Student: The target is an archaeal Roadblock/LC7 domain protein: MARTLEDLTNEAVREGGVFAVLYFDMHSQDVEKLKQISTEFVGRMTGEPGVLYAQGEIEEPIKGADGVYSTNAEVHVLTQTLTSLMGVAMRYGPIGVEILRPDNHLKLSLGEAHDLLLLVSQNSFEFSRFVINKIASPEDKQKFQKDSERRAEMGKKLLERKEKTEASK

The starting minibinder is: MWVQAINLENGIQVIIVGDKLIAMEKNVEEAKKIEKDGKKIFYVKTKKGIELEIPIDKDFKKLLK

Tutor: All structures and binding effects here are computed, not measured.

Student: In the first round, what would you expect I6->V/L63->K to do to binding?

Tutor: Probably strengthen it, so this becomes the best design so far. Binder V6, in the first strand, touches target L5 and Y53 just as isoleucine does. In the helix, leucine 63 only grazes target E6, and lysine has no stable contact. These contacts don't explain the gain.

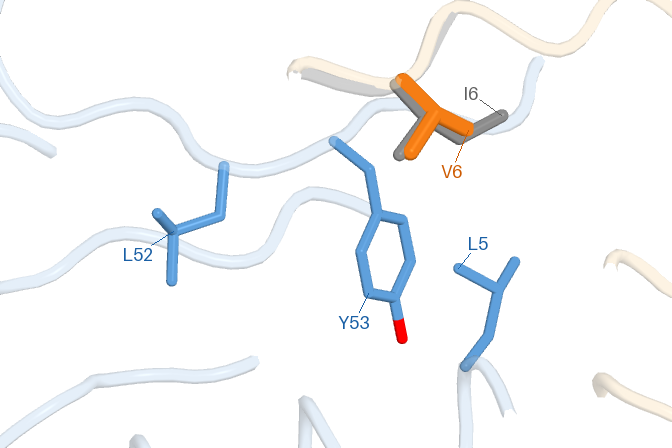
I6->V near target L5, L52 and Y53, with the old side chain gray, the new one orange and target residues blue. Here and below, any dashes link polar atoms that lie close in one sampled model; only those that persist from model to model count as bonds in the text.

Student: If I introduce Q13->M/I15->M on top of that, does binding go down?

Tutor: No, it is predicted to hold steady, so neither is kept. In the binder's second strand, M13 trades hydrogen bonds to target T46 and the G43 backbone for packing on T46. M15 reaches target T39 and G43, perhaps compensating.

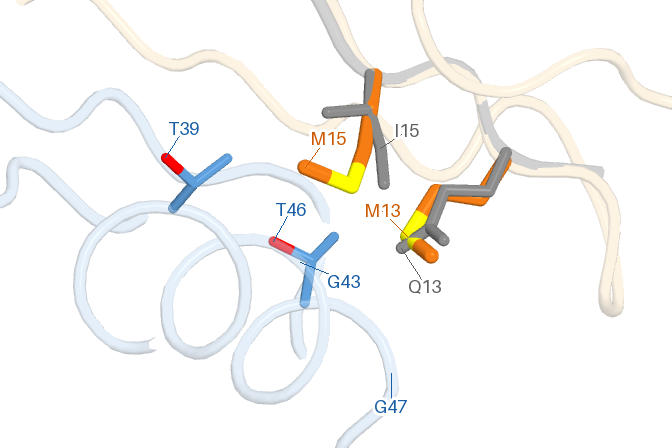
Q13->M/I15->M near target T39, G43 and T46.

Student: Is binding diminished in the V3->M/I15->Q variant?

Tutor: No, the prediction is about level, and nothing is adopted. Binder M3 retains valine's contacts with target V42 and G56 and adds T39, but binder Q13 loses its hydrogen bond to T46. Position 15 skims target G43 either way.

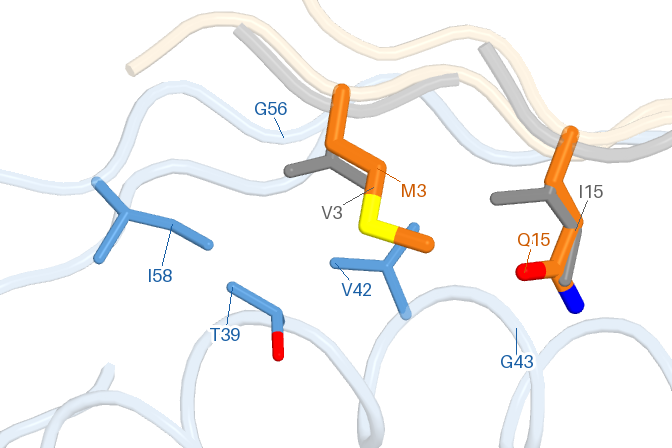
V3->M/I15->Q near target T39, V42, G43 and G56.

Student: What would you expect from A5->E/Q13->Y?

Tutor: Probably much weaker binding, with no reliable placement of the binder. Its A5 normally nestles against target V42 and T46, where a larger, charged side chain may fit badly. The bulky tyrosine replacing its hydrogen-bonding Q13 could also be responsible.

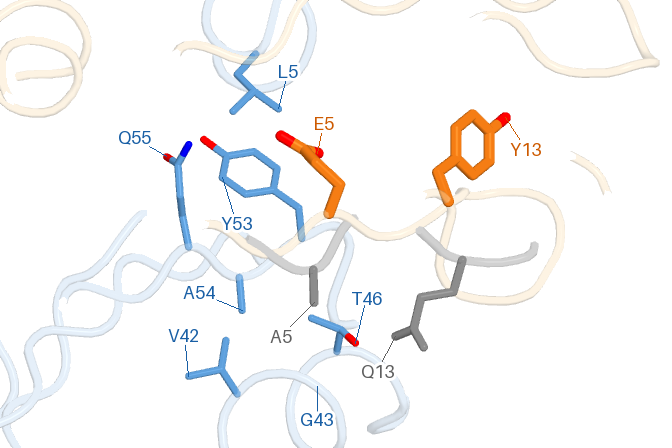
A5->E/Q13->Y near target V42, G43, T46 and A54.

Student: If I introduce E51->H/E53->S, does binding go down?

Tutor: Yes, it is predicted to drop. Both lie in the binder's sixth strand, beside the target's N-terminus. H51 preserves glutamate's contacts, but S53 loses target A2 and the backbone hydrogen bond to L5. Serine, short and less suited to strands, may loosen this pairing.

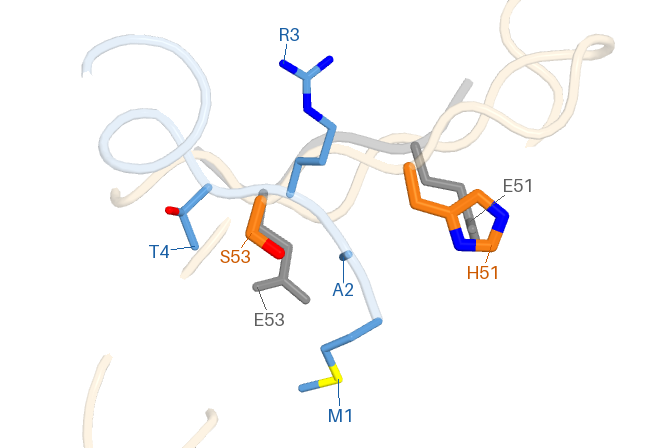
E51->H/E53->S near target A2, R3 and T4.

Student: Is binding diminished with M1->I/I54->N?

Tutor: Yes, severely in the prediction, which finds no convincing complex. Binder M1 normally packs and pairs backbones with target I58, while binder I54 touches target L5. Branching at position 1 may fit poorly, or polar asparagine may disturb hydrophobic packing.

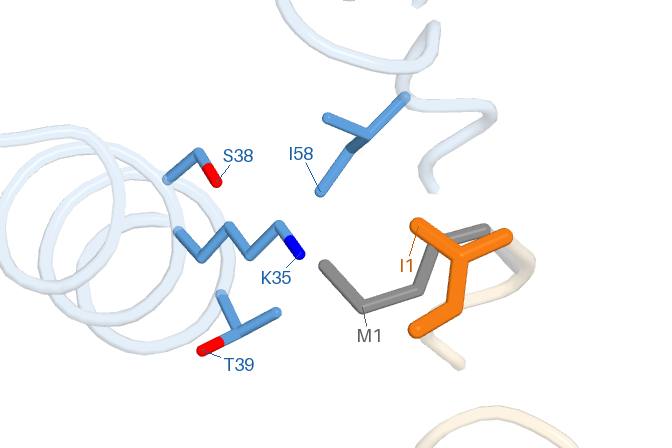
M1->I near target K35, T39 and I58.

Student: What should V6->R/V17->S do?

Tutor: Probably weaken binding greatly; the binding arrangement becomes uncertain. Arginine brings length and charge where binder V6 meets the hydrophobic target L5 and Y53. Binder V17 hardly reaches target T39, though serine there might destabilize the binder's own sheet.

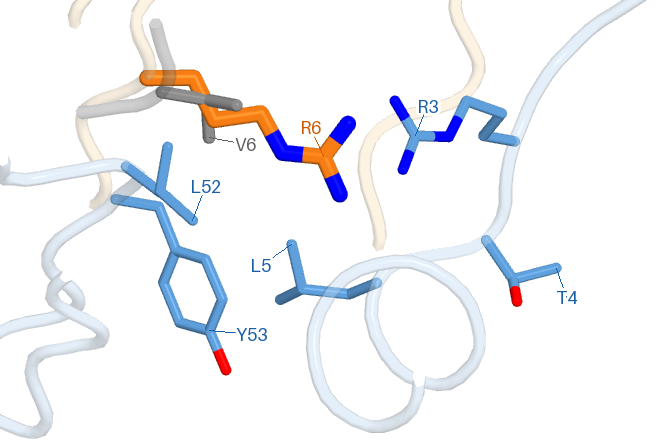
V6->R near target L5, L52 and Y53.

Student: If I introduce W2->K/L52->F, does binding go down?

Tutor: Yes, a drop is predicted. Binder W2 lies across target Q55, G56 and E57, whereas lysine touches only E57. Binder F52 keeps target R3 but loses L5, and neighboring E53 loses its backbone bond to L5. Either replacement could be costly.

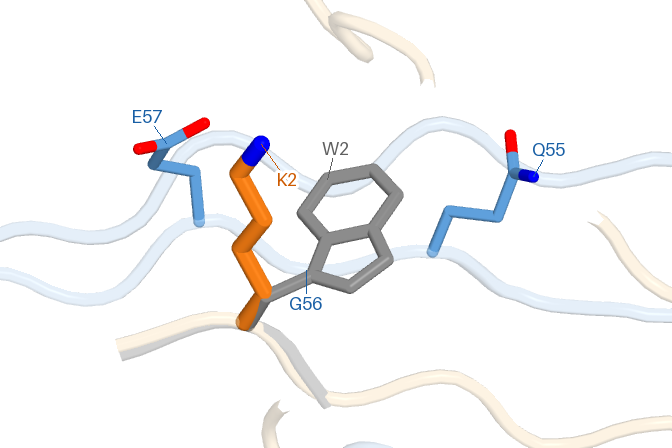
W2->K near target Q55, G56 and E57.

Student: Is binding diminished with Q4->I/Q13->M?

Tutor: Yes, predicted binding is greatly diminished. Binder I4 still touches target Q55 but cannot supply glutamine's side-chain hydrogen bond, and M13 loses steady contact altogether. Since M13 is tolerated in round two, I suspect position 4, though it isn't tested alone.

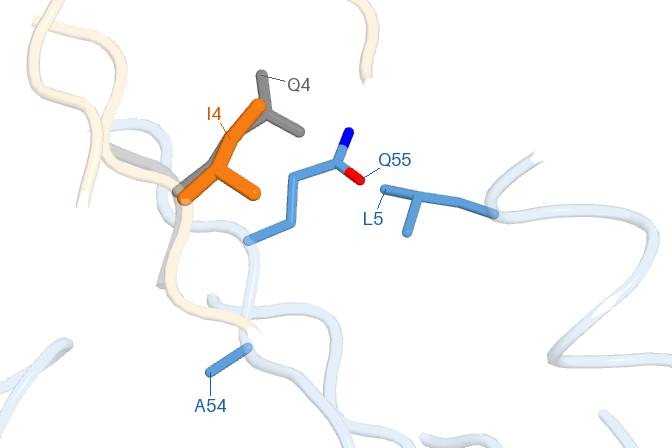
Q4->I near target A54 and Q55.

Student: What would you expect W2->F/A23->S to do?

Tutor: Probably nothing, so we keep the best design so far. Phenylalanine covers target Q55, G56 and E57 as tryptophan does, suggesting that a smaller aromatic ring suffices. Binder position 23 has no lasting target contact either way.

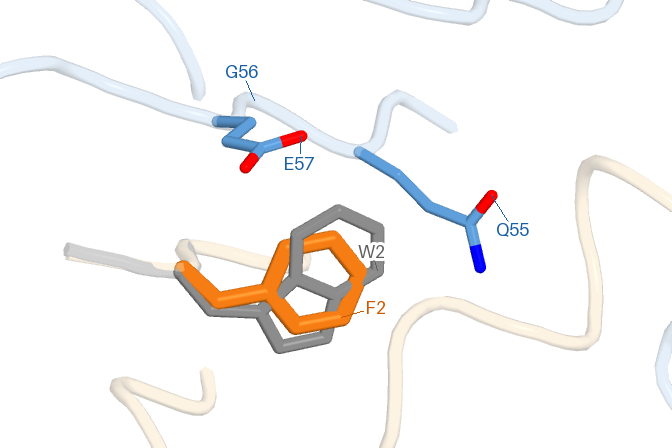
W2->F near target Q55, G56 and E57.

Student: If I introduce V3->I/K61->L, does binding go down?

Tutor: No, it is predicted to go up, and both carry forward. Binder I3 keeps valine's contacts and adds target S38, T39 and I58, plausibly filling that space better. Binder L61 gives up lysine's salt bridge to target E57 and rests against H76, while binder K58 now touches E57. The credit can't be divided.

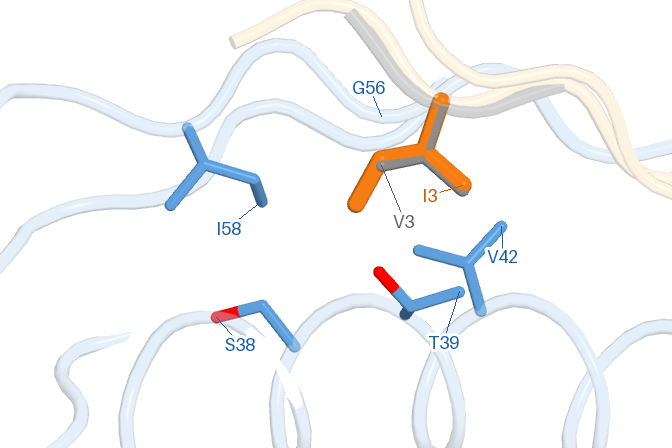
V3->I near target S38, T39, V42 and I58.

Student: Is binding diminished with W2->R/M24->A?

Tutor: Yes, diminished in the prediction. Binder R2 forms a salt bridge with target E57 but no longer covers G56. As with lysine, charge seems a poor substitute for a flat ring. Binder position 24 has no steady target contact, though shrinking it could affect the fold.

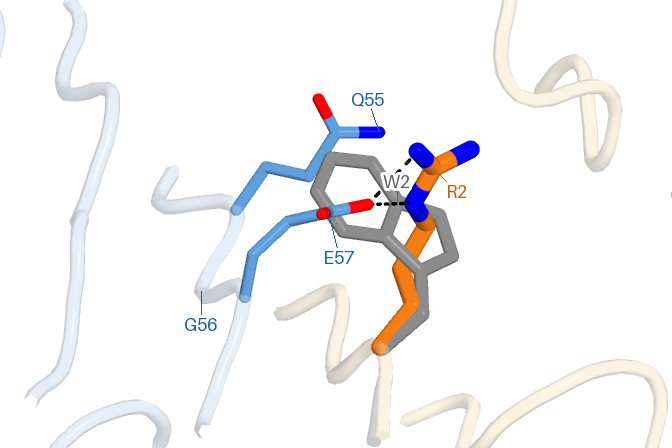
W2->R near target Q55, G56 and E57.

Student: What do you expect from Q4->M/V6->W?

Tutor: Probably a large loss of binding, with no dependable model of the complex. Methionine cannot reproduce binder Q4's hydrogen bond to target Q55, and tryptophan may crowd the spot where binder V6 meets target Y53.

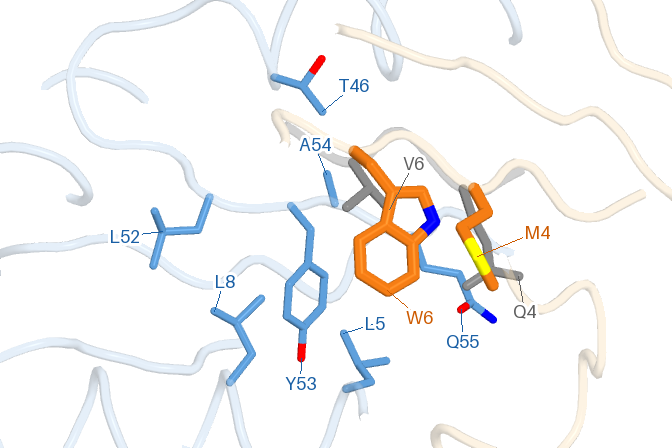
Q4->M/V6->W near target L5, Y53 and Q55.

Student: If I introduce E25->D/K65->Q, does binding go down?

Tutor: No, predicted binding rises, making this the best design so far. Binder loop position 25 has no stable target contact before or after. At the binder's C-terminus, lysine rests on target L100, while glutamine only brushes H76 and L100. The contacts leave this gain unexplained.

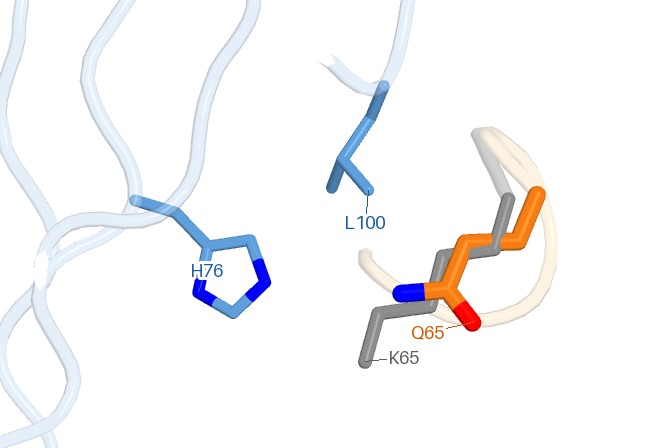
K65->Q near target H76 and L100.

Student: Is binding diminished with I3->L/I54->Q?

Tutor: Yes, sharply in the prediction, and the binder has no trustworthy position. Leucine may fit target S38, T39, V42 and I58 less well than isoleucine. However, methionine is tolerated there, and both variants that make binder I54 polar fare badly. I54 now only grazes target L5, so it may support the fold.

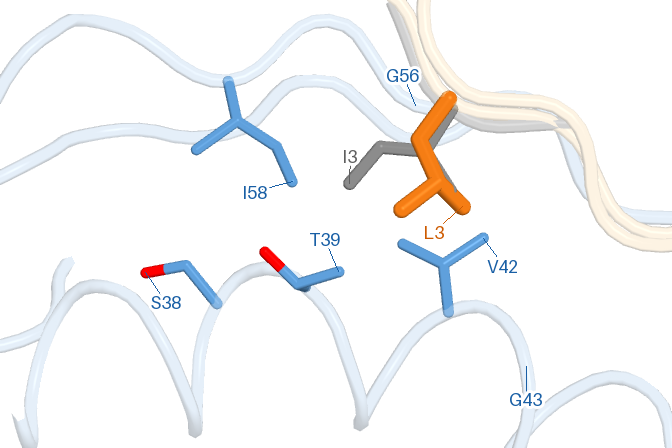
I3->L near target S38, T39, V42 and I58.

Student: What should A5->F/N7->W do?

Tutor: Probably weaken binding substantially. Binder F5 adds contact with target G43 but loses the backbone's hydrogen bond to T46, and W7 loses asparagine's bond to the target V51 backbone. Binder I3 also slips off target T39 and V42, suggesting that the bulk displaces the strand.

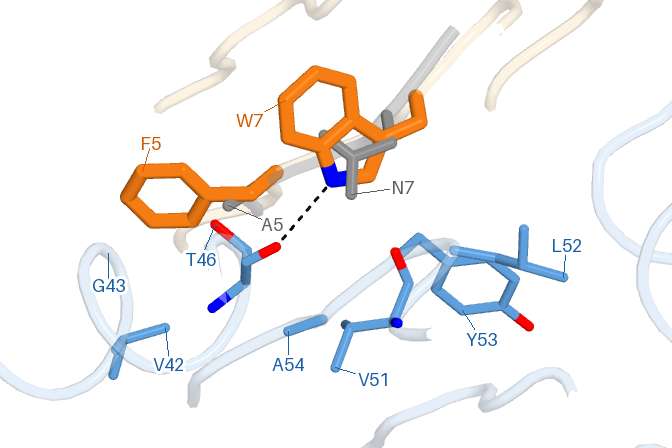
A5->F/N7->W near target V42, G43, T46 and V51.

Student: If I introduce A5->L/F60->W, does binding go down?

Tutor: Yes, a steep drop is predicted. Binder L5 likewise gains target G43 and loses the hydrogen bond to T46. In the binder's helix, W60 keeps target L5 and E6 but loses Y53 and Q55. Every enlargement of A5 fares badly, hinting at limited room, although each comes with another replacement.

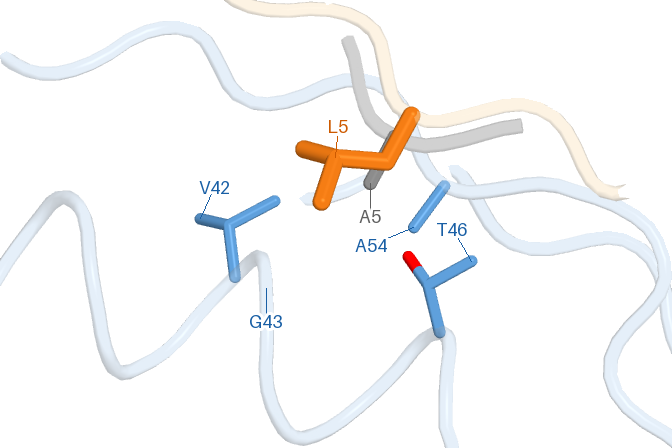
A5->L near target V42, G43 and T46.

Student: Is binding diminished with Q13->R/K63->M?

Tutor: No, it is computed to be about the same, and neither is retained. Binder R13 keeps the hydrogen bond to target G43 and adds bonding and packing with T46, but binder A5 loses its bond to T46. M63 touches target E6 less than lysine does. The changes may cancel.

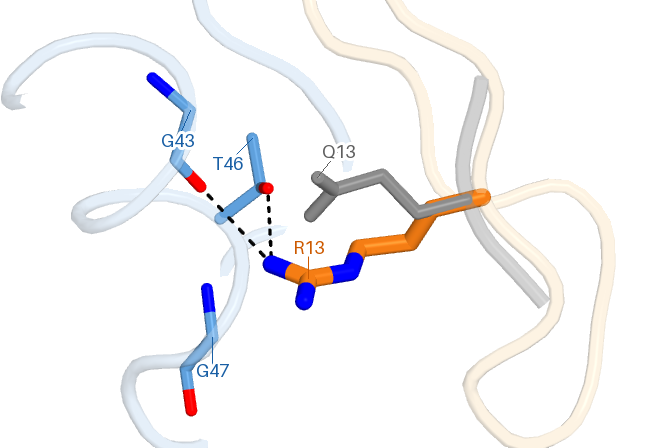
Q13->R near target G43, T46 and G47.

Student: What would you expect from E51->K/E53->Q?

Tutor: Probably no change, so neither carries forward. Binder K51 still touches target A2. Q53 preserves the packing and the backbone bonds to target R3 and L5, adding a hydrogen bond to A2's backbone. Strand pairing seems more important here than negative charge.

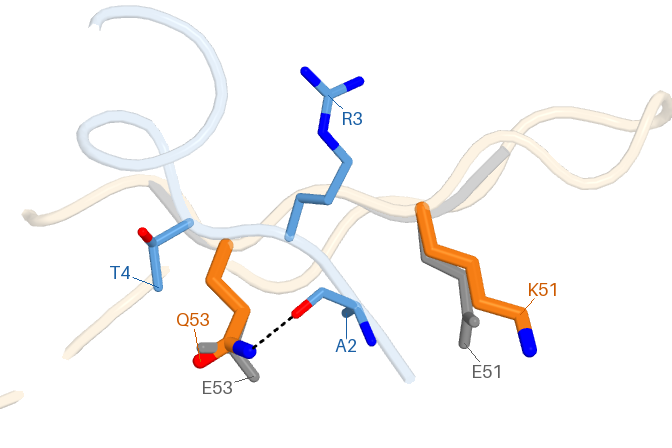
E51->K/E53->Q near target A2, R3 and T4.

Student: Which design is best overall?

Tutor: The one from round fourteen, combining I6->V/L63->K, V3->I/K61->L and E25->D/K65->Q. It is predicted to bind far better than the start, with a confidently modelled interface: MWIQAVNLENGIQVIIVGDKLIAMDKNVEEAKKIEKDGKKIFYVKTKKGIELEIPIDKDFLKKLQ

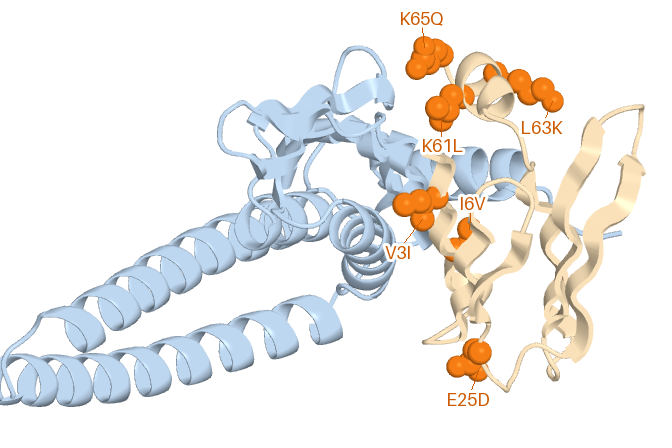
The final complex, with the target pale blue, the binder pale orange and side chains that differ from the start as orange spheres.

Student: What does this target want from a binder?

Tutor: The predictions favor a first strand that pairs backbones with target L52, A54, G56 and I58. Along it, they favor binder M1 against target I58, an aromatic ring at 2 over Q55 to E57, and isoleucine at 3 against S38, T39, V42 and I58. Next come glutamine at 4 bonding to target Q55, a small alanine at 5 beside V42 and T46, compact valine at 6 on Y53, and asparagine at 7 bonding to the T46 and V51 backbone.

They also favor leucine at binder position 52 and glutamate or glutamine at 53 along the target's N-terminus. In the helix, the favored design has F60 against target L5 and Y53, L61 against H76, and L64 against T9 and F19. Binder positions 13, 15 and 51 appear more forgiving.

Because the replacements come in pairs, the cautions are inferences: avoid positive charge at binder position 2, loss of the hydrogen bond at 4, bulk or charge at 5 and 6, and polar residues at 54.